# Reading the interface of a minibinder with a J domain

The starting design is an 80-residue minibinder that rests its first two helices and nearby loops against the J domain of chloroplastic chaperone protein dnaJ 20 from Arabidopsis thaliana. All structures and binding effects here are computed rather than measured, so they may be mistaken.

Target sequence: SFYDLLGVTESVTLPEIKQAYKQLARKYHPDVSPPDRVEEYTDRFIRVQEAYETLSDPRRRVLYDRDL

Starting binder sequence: QPFNFGLEPYLWLLDKFDGPEAVRLLRKIFRLTLKIRKKASKEEFEKLKQKMEEIVEKNKNDPEKAYEELKKLYEEFLAQ

The two are predicted to dock like this:
């Protein structure tokens, strides 16, 4: 789920979602990725960005949660 | 730690913007940064980093303007 990608629970608040996203950026952003895993980490971070985009929007989050 | 090319301005902008509108802006900056990492020489990279640092410092109280100037800088580099 998008919650799994962010490493948070479904009860997470918007500030907590943003904080989790920042922590994942510091781990998976290409500038800090291991040189031999940059493509793998970038691909994962792109999926994390999709999760953040959906869950950071209250309306999109409500719709996403209905289809879980 | 040292100011990294793509990560630190991204996190700085992330702190300044909220909500879904901000996500599109941040995705655009991220995608431009990826293209620059693949194309820029070491010398071009260092010049872009210096210009990026100047833009962020000059506009530290106007993050929307900082975003637009960063986007323009990166797009102009990639268009050459």
């Amino acid at each position: 789920s998008f919650y799994d990608l962010l490493g948070v629970t479904e009860s997470v608040t918007l500030p907590e979602i943003k904080q989790a996203y920042k922590q994942l950026a510091r781990k998976y952003h290409p500038d800090v990725s291991p040189p031999d895993r940059v493509e793998e980490y970038t691909d994962r971070f792109i999926r994390v960005q999709e999760a953040y985009e959906t869950l950071s929007d209250p309306r999109r989050r409500v719709l996403y949660d209905r289809d879980l | 730690q040292p100011f990294n090319f793509g990560l630190e301005p991204y996190l700085w902008l992330l702190d300044k913007f909220d909500g879904p509108e901000a996500v599109r802006l941040l995705r655009k900056i991220f995608r431009l940064t990826l293209k620059i990492r693949k194309k820029a020489s070491k010398e071009e990279f260092e010049k872009l980093k210096q210009k990026m640092e100047e833009i962020v410092e000059k506009n530290k109280n106007d993050p929307e303007k900082a975003y637009e100037e960063l986007k323009k800088l990166y797009e102009e580099f990639l268009a050459q």

On binder helix 1, L7, Y10, L11 and L14 pack against the target, while E8 and D15 form salt bridges with target R26 and K22. The loop after this helix pairs binder D18 with target K18. Helix 2 lays binder V23, F30 and L34 on the surface and pairs R27 and R37 with target E53 and D31.

Each trial edits the parent, meaning the best design so far, and is compared with it.

## Helix 1 and the basic patch

What does L11W, in the middle of binder helix 1, do to the complex? It is predicted to be severely damaging. Binder L11 lies against target K22 and R26, whose long hydrocarbon stems can cradle a leucine. The variant yields no reliable binding arrangement, so crowding by the larger tryptophan is only a possible explanation.

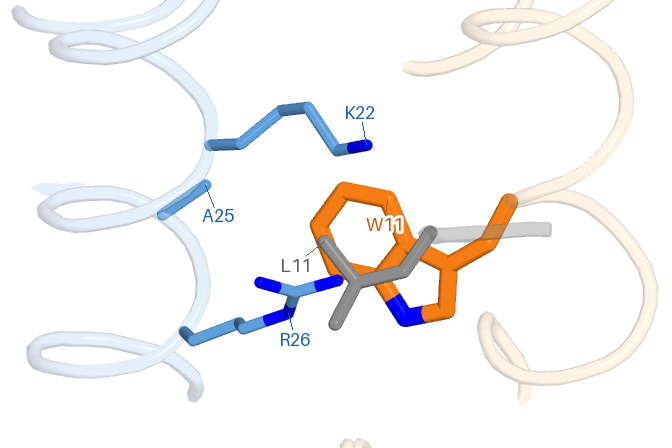
Binder L11W beside target K22, A25 and R26, with the old side chain gray, the new one orange and target residues blue. Dashes in these pictures mark polar contacts in a single prediction; the discussion ignores those that don't recur across predictions.

How does D15W fare, one turn further along? It is predicted to bind far worse. The edit removes the negative charge that pairs binder D15 with target K22. That loss may be responsible, but the modelled placement of this variant is too uncertain to show what tryptophan touches.

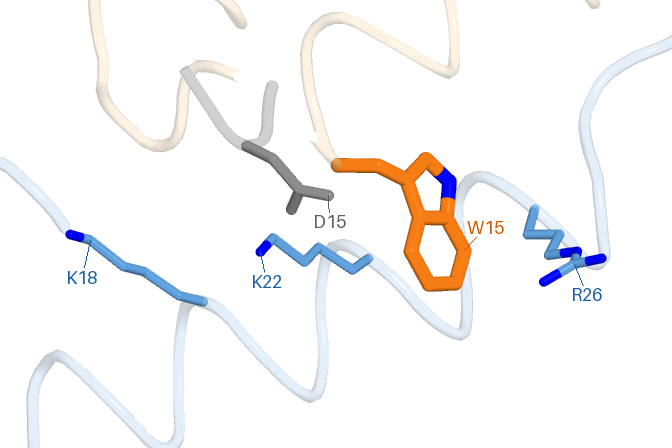
Binder D15W with target K18, K22 and R26.

## Around the target's D31 loop

What follows from G6A, in the binder loop just before helix 1? The edit is predicted to be advantageous and is carried forward. Alanine keeps glycine's backbone hydrogen bond to target D31, and neighboring binder L7 now packs against D31 too. Alanine allows fewer backbone conformations, so it may steady the entrance to the helix.

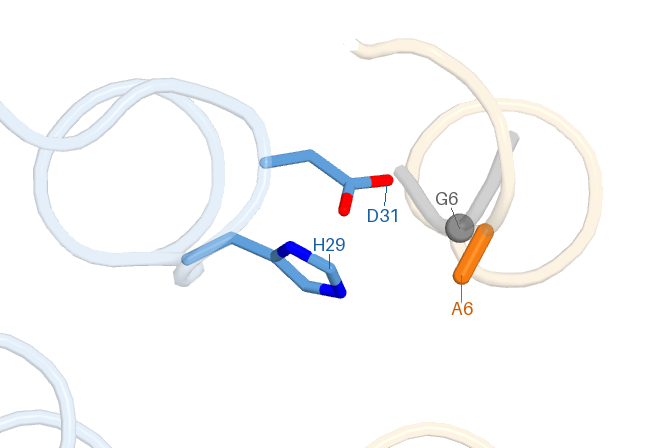
Binder G6A near target H29 and D31.

Does N4Q, in the same loop, help or hurt? It is expected to help, and it joins G6A in the parent. Binder N4 only grazes target D31 and V32, whereas Q4 settles against D31. The extra methylene probably supplies reach while preserving a polar tip.

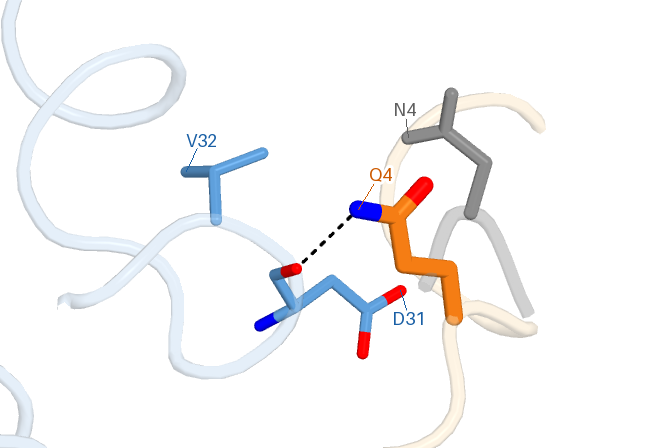
Binder N4Q with target D31 and V32.

How does the complex respond to L7F at the start of helix 1? The edit is predicted to destabilize it greatly. Binder L7 nestles among target A25, H29, D31 and V32. Phenylalanine keeps the backbone hydrogen bond to D31 but packs against target H29, P30 and F45.

The neighbors change as well. Binder F5 gains packing on the target loop but loses its backbone bond to D31, binder Q4 leaves D31, and binder E8 loses its salt bridge to target R26. The ring appears to find room at the expense of the surrounding interactions.

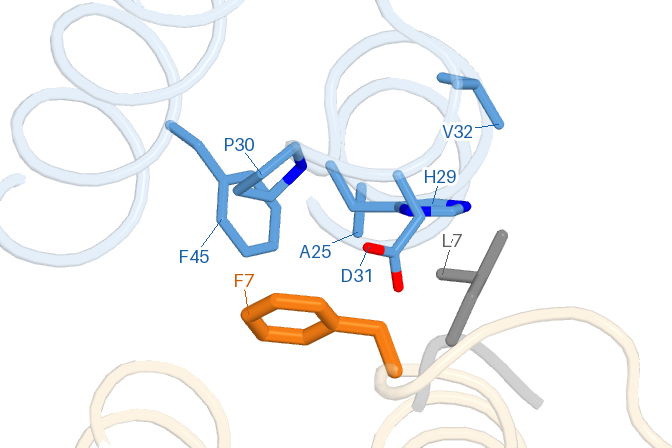
Binder L7F among target A25, H29, P30, D31, V32 and F45.

## The two contact helices and their connecting loop

What is the effect of Y10L in helix 1? The variant is predicted to bind much worse. Binder Y10 hydrogen-bonds to target Y21 and Q49 and rests against target Y21 and F45. Leucine, shorter and without a hydroxyl, makes no lasting contact. Binder A6 and L7 also lose their backbone bonds to target D31, although binder Q4 gains one. Tyrosine may therefore help position this whole end of the helix.

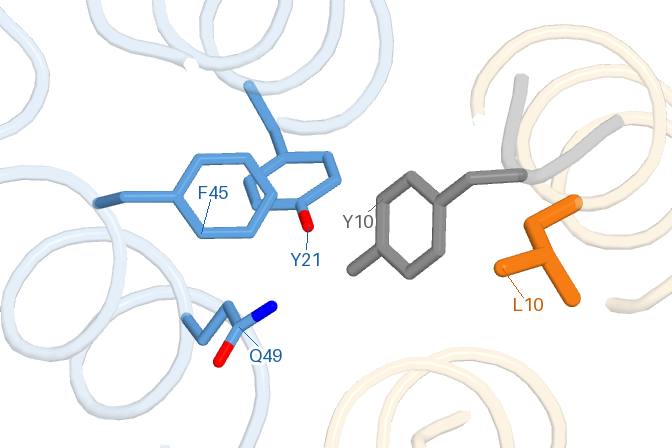
Binder Y10L with target Y21, F45 and Q49.

What about F17Y, which adds a hydroxyl in the loop after helix 1? It is expected to hurt badly. Both residues make a backbone hydrogen bond to target K18, and binder R27 gains a contact with target Q49. These contacts do not explain the result.

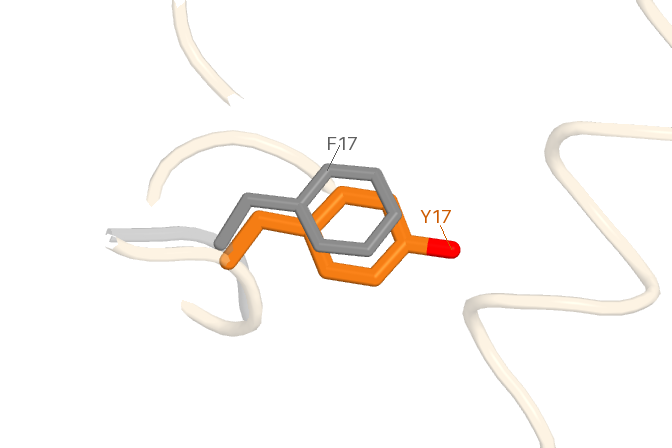
Binder F17Y, with no target residue close enough to draw.

How does L14F, late in helix 1, compare with the parent? It is predicted to bind worse. Both side chains sit among target K18, Y21, K22 and Y52, but F14 lacks leucine's backbone hydrogen bond to K18, and binder D15 makes one instead. Binder F30 trades target Q49 for T42, and binder Y10 picks up target H29. The shifts suggest that the site accommodates a ring less comfortably than leucine.

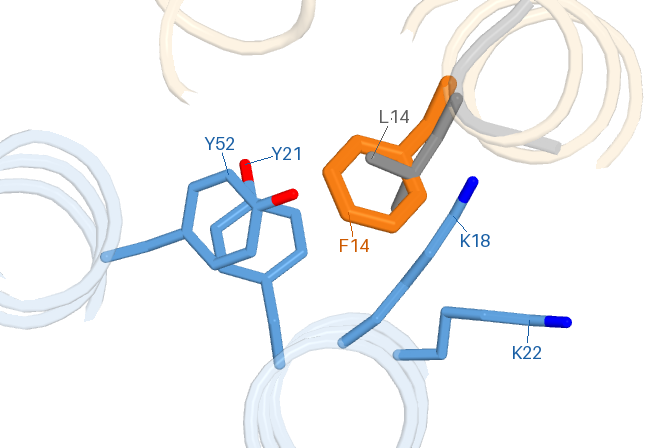
Binder L14F among target K18, Y21, K22 and Y52.

What happens with R37Y in helix 2? The edit is predicted to be highly damaging. Binder R37 lies against target P30 and forms a salt bridge with target D31, while tyrosine merely brushes target P30 and V38. Losing both the charge pairing and the packing is the likely cost.

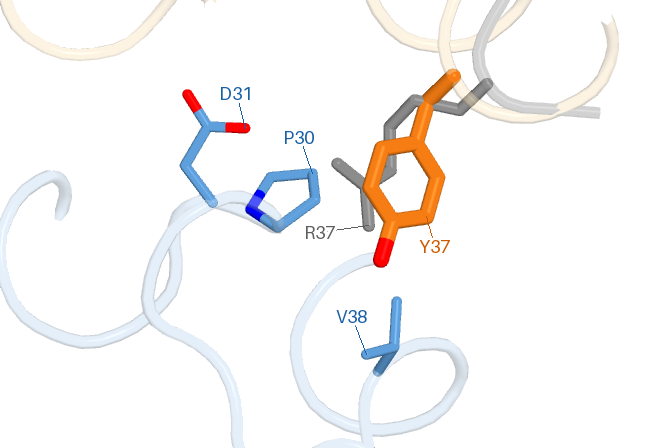
Binder R37Y with target P30, D31 and V38.

## Behind the contact surface

Does F45L, in the binder's own helix 3, make a difference? It is predicted to stabilize the complex, and the parent now carries N4Q, G6A and F45L. Neither side chain at this position touches the target consistently, though binder Q4 gains packing against target V32. An adjustment within the binder's fold could be responsible, but direct contacts offer no explanation.

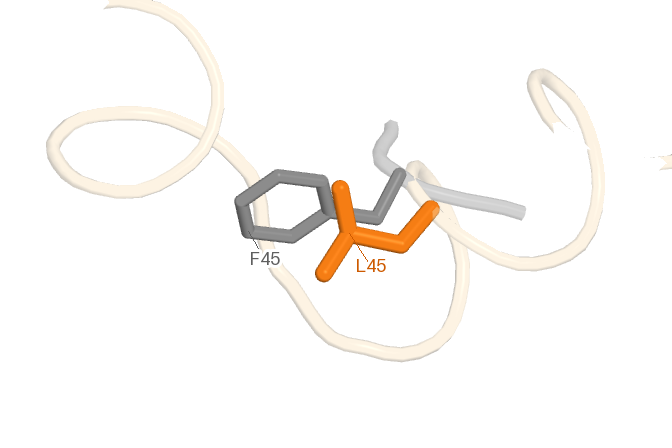
Binder F45L, with no target residue near enough to show.

## Helix 1 and the loop leading into it

What does L7H do at the start of helix 1? It is expected to hurt. In this parent, binder L7 packs against target H29 and D31 and makes a backbone hydrogen bond to D31. Histidine retains these, adds target R26 and V32, and hydrogen-bonds to the backbone of target A25. Binder P2 and D15 gain contacts too, but binder Y10 stops packing against target Y21. The additions may not repay that disturbance.

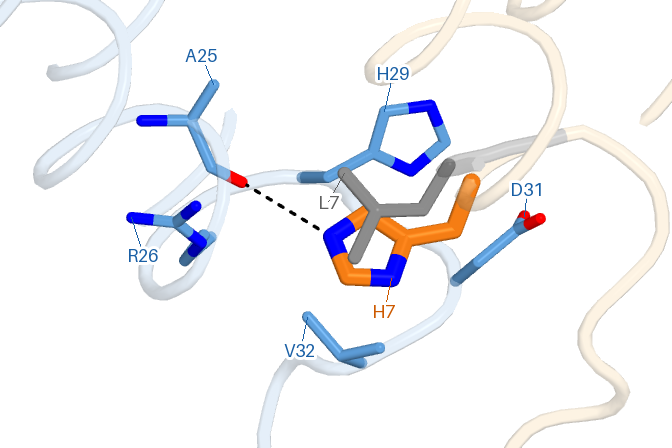
Binder L7H with target A25, R26, H29, D31 and V32.

How does D15W fare on the present parent? It is again predicted to bind far worse. This time tryptophan can be placed, lying against target K18 and K22 where aspartate formed a salt bridge with K22. Together, the two trials suggest that this basic patch prefers an opposite charge to a broad aromatic surface.

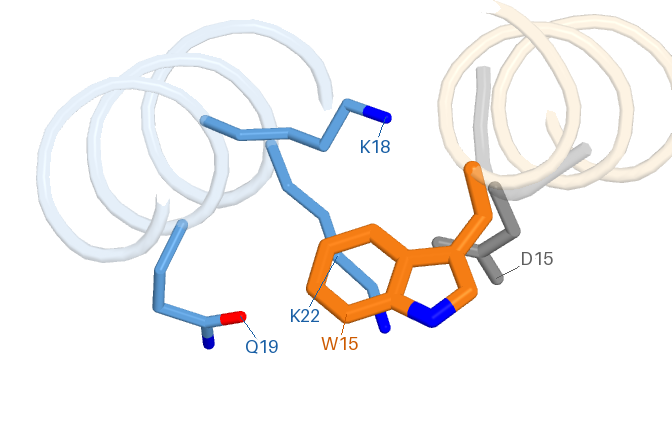
Binder D15W beside target K18, Q19 and K22.

What comes of Y10F, which removes only a hydroxyl? The edit is predicted to destabilize the complex. Phenylalanine still meets target H29 and F45 and adds target A25, but it loses the hydrogen bonds to target Y21 and Q49, along with the packing on Y21. The penalty is milder than that of Y10L on an earlier parent, suggesting that ring and hydroxyl each contribute.

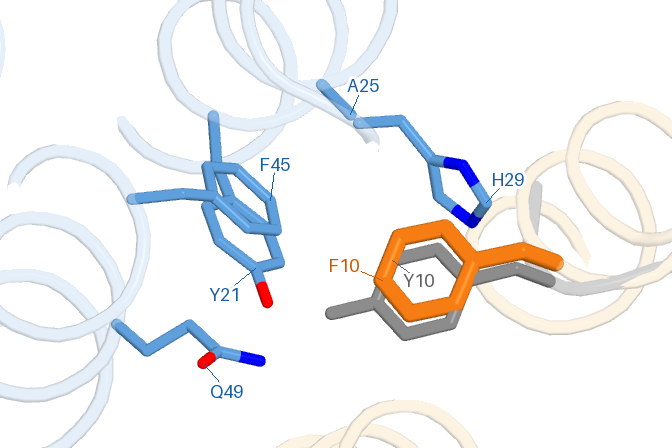
Binder Y10F with target Y21, A25, H29, F45 and Q49.

Where does L7R leave the design? It is predicted to bind worse. Like histidine, arginine keeps leucine's contacts and reaches target R26 and V32, while binder Y10 loses its packing on target Y21. Arginine also hydrogen-bonds to the backbone of target R26, but brings a positive charge close to that residue's own. Repulsion may add to the cost of disturbing binder Y10.

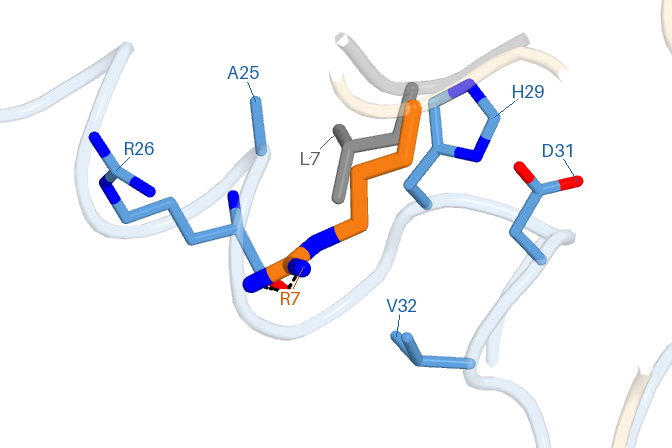
Binder L7R with target A25, R26, H29, D31 and V32.

And L7A, which shortens the same side chain? It is predicted to be very damaging. Alanine touches the same target residues, H29 and D31, and keeps the backbone bond, so its partners alone do not explain the drop. It probably fills less of the available space. Taken with the other replacements, this points to a preference for leucine's particular size and shape.

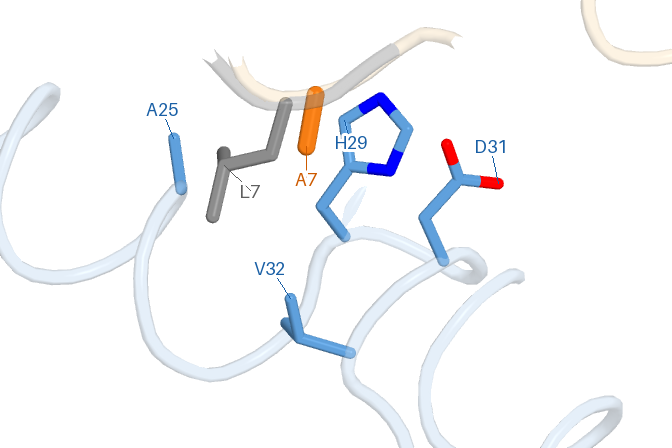
Binder L7A near target A25, H29, D31 and V32.

What does Q4F do in the loop before helix 1? It is expected to hurt. Binder Q4 rests against target D31 and V32, whereas phenylalanine retains only V32. Binder R37 gains a hydrogen bond to the backbone of target P30, apparently without making up the difference. A nonpolar ring is plausibly a poorer neighbor for the acidic D31.

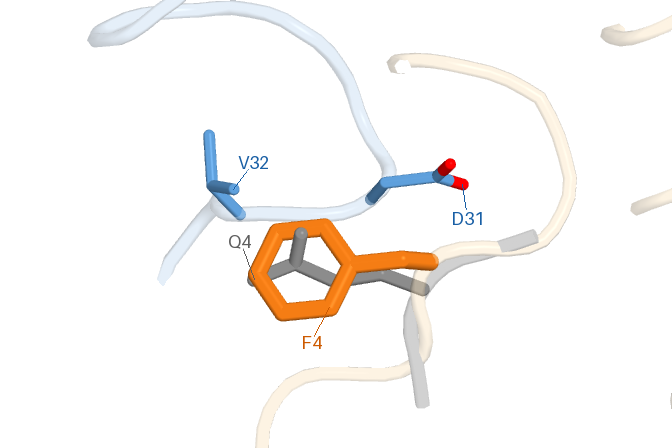
Binder Q4F with target D31 and V32.

How does Q4R compare? It is predicted to be tolerated, with binding about unchanged, and the parent keeps glutamine. Arginine packs against both target D31 and V32, as glutamine does, without forming a salt bridge. Length and a polar end seem to matter more here than charge.

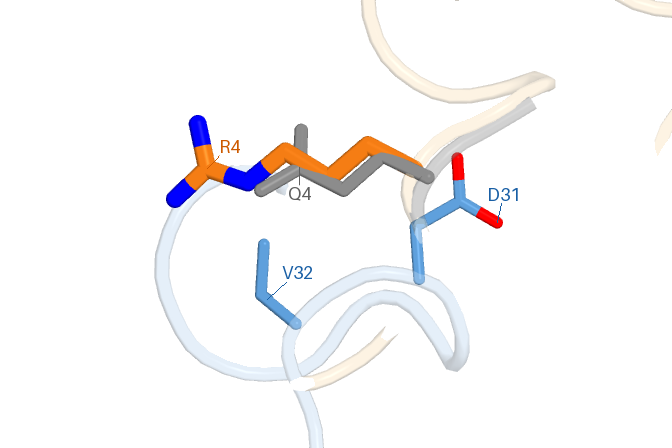
Binder Q4R with target D31 and V32.

## The interface as a whole

The best design combines N4Q, G6A and F45L. It is predicted to bind far better than the starting design, and its interface is modelled with confidence.

Final binder sequence: QPFQFALEPYLWLLDKFDGPEAVRLLRKIFRLTLKIRKKASKEELEKLKQKMEEIVEKNKNDPEKAYEELKKLYEEFLAQ

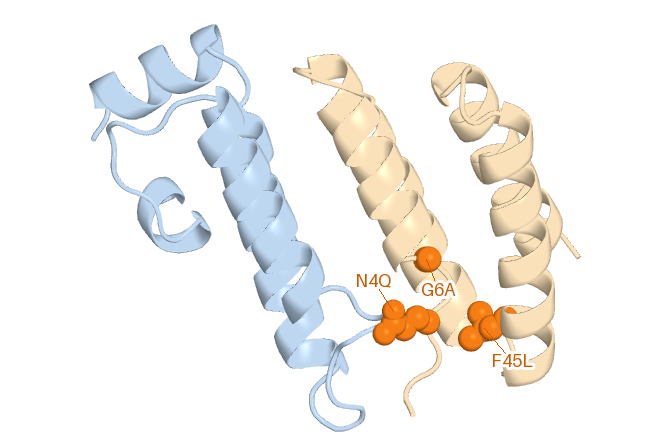
The final complex, with the target pale blue, the binder pale orange and the side chains changed by N4Q, G6A and F45L as orange spheres.

The predictions favor a binder that surrounds target D31, with backbone hydrogen bonds from binder positions 5 to 7 and a salt bridge from binder R37. Nearby, they prefer a long polar side chain at position 4, alanine over glycine at 6, and leucine at 7. Along helix 1, they favor tyrosine at 10 to link target Y21 and Q49, leucines at 11 and 14, and aspartate at 15 facing target K22. Binder F17 and L45 are also preferred, for reasons the contacts leave open. The salt bridges from binder E8, D18 and R27 and the packing by V23, F30 and L34 persist, though no trial tests them.

The predictions argue against putting aromatic rings in place of the helix 1 leucines, Q4 or the charged residues at 15 and 37, and against trimming binder L7 or Y10. They favor preserving the existing fit and polar pairings over simply touching more of the target.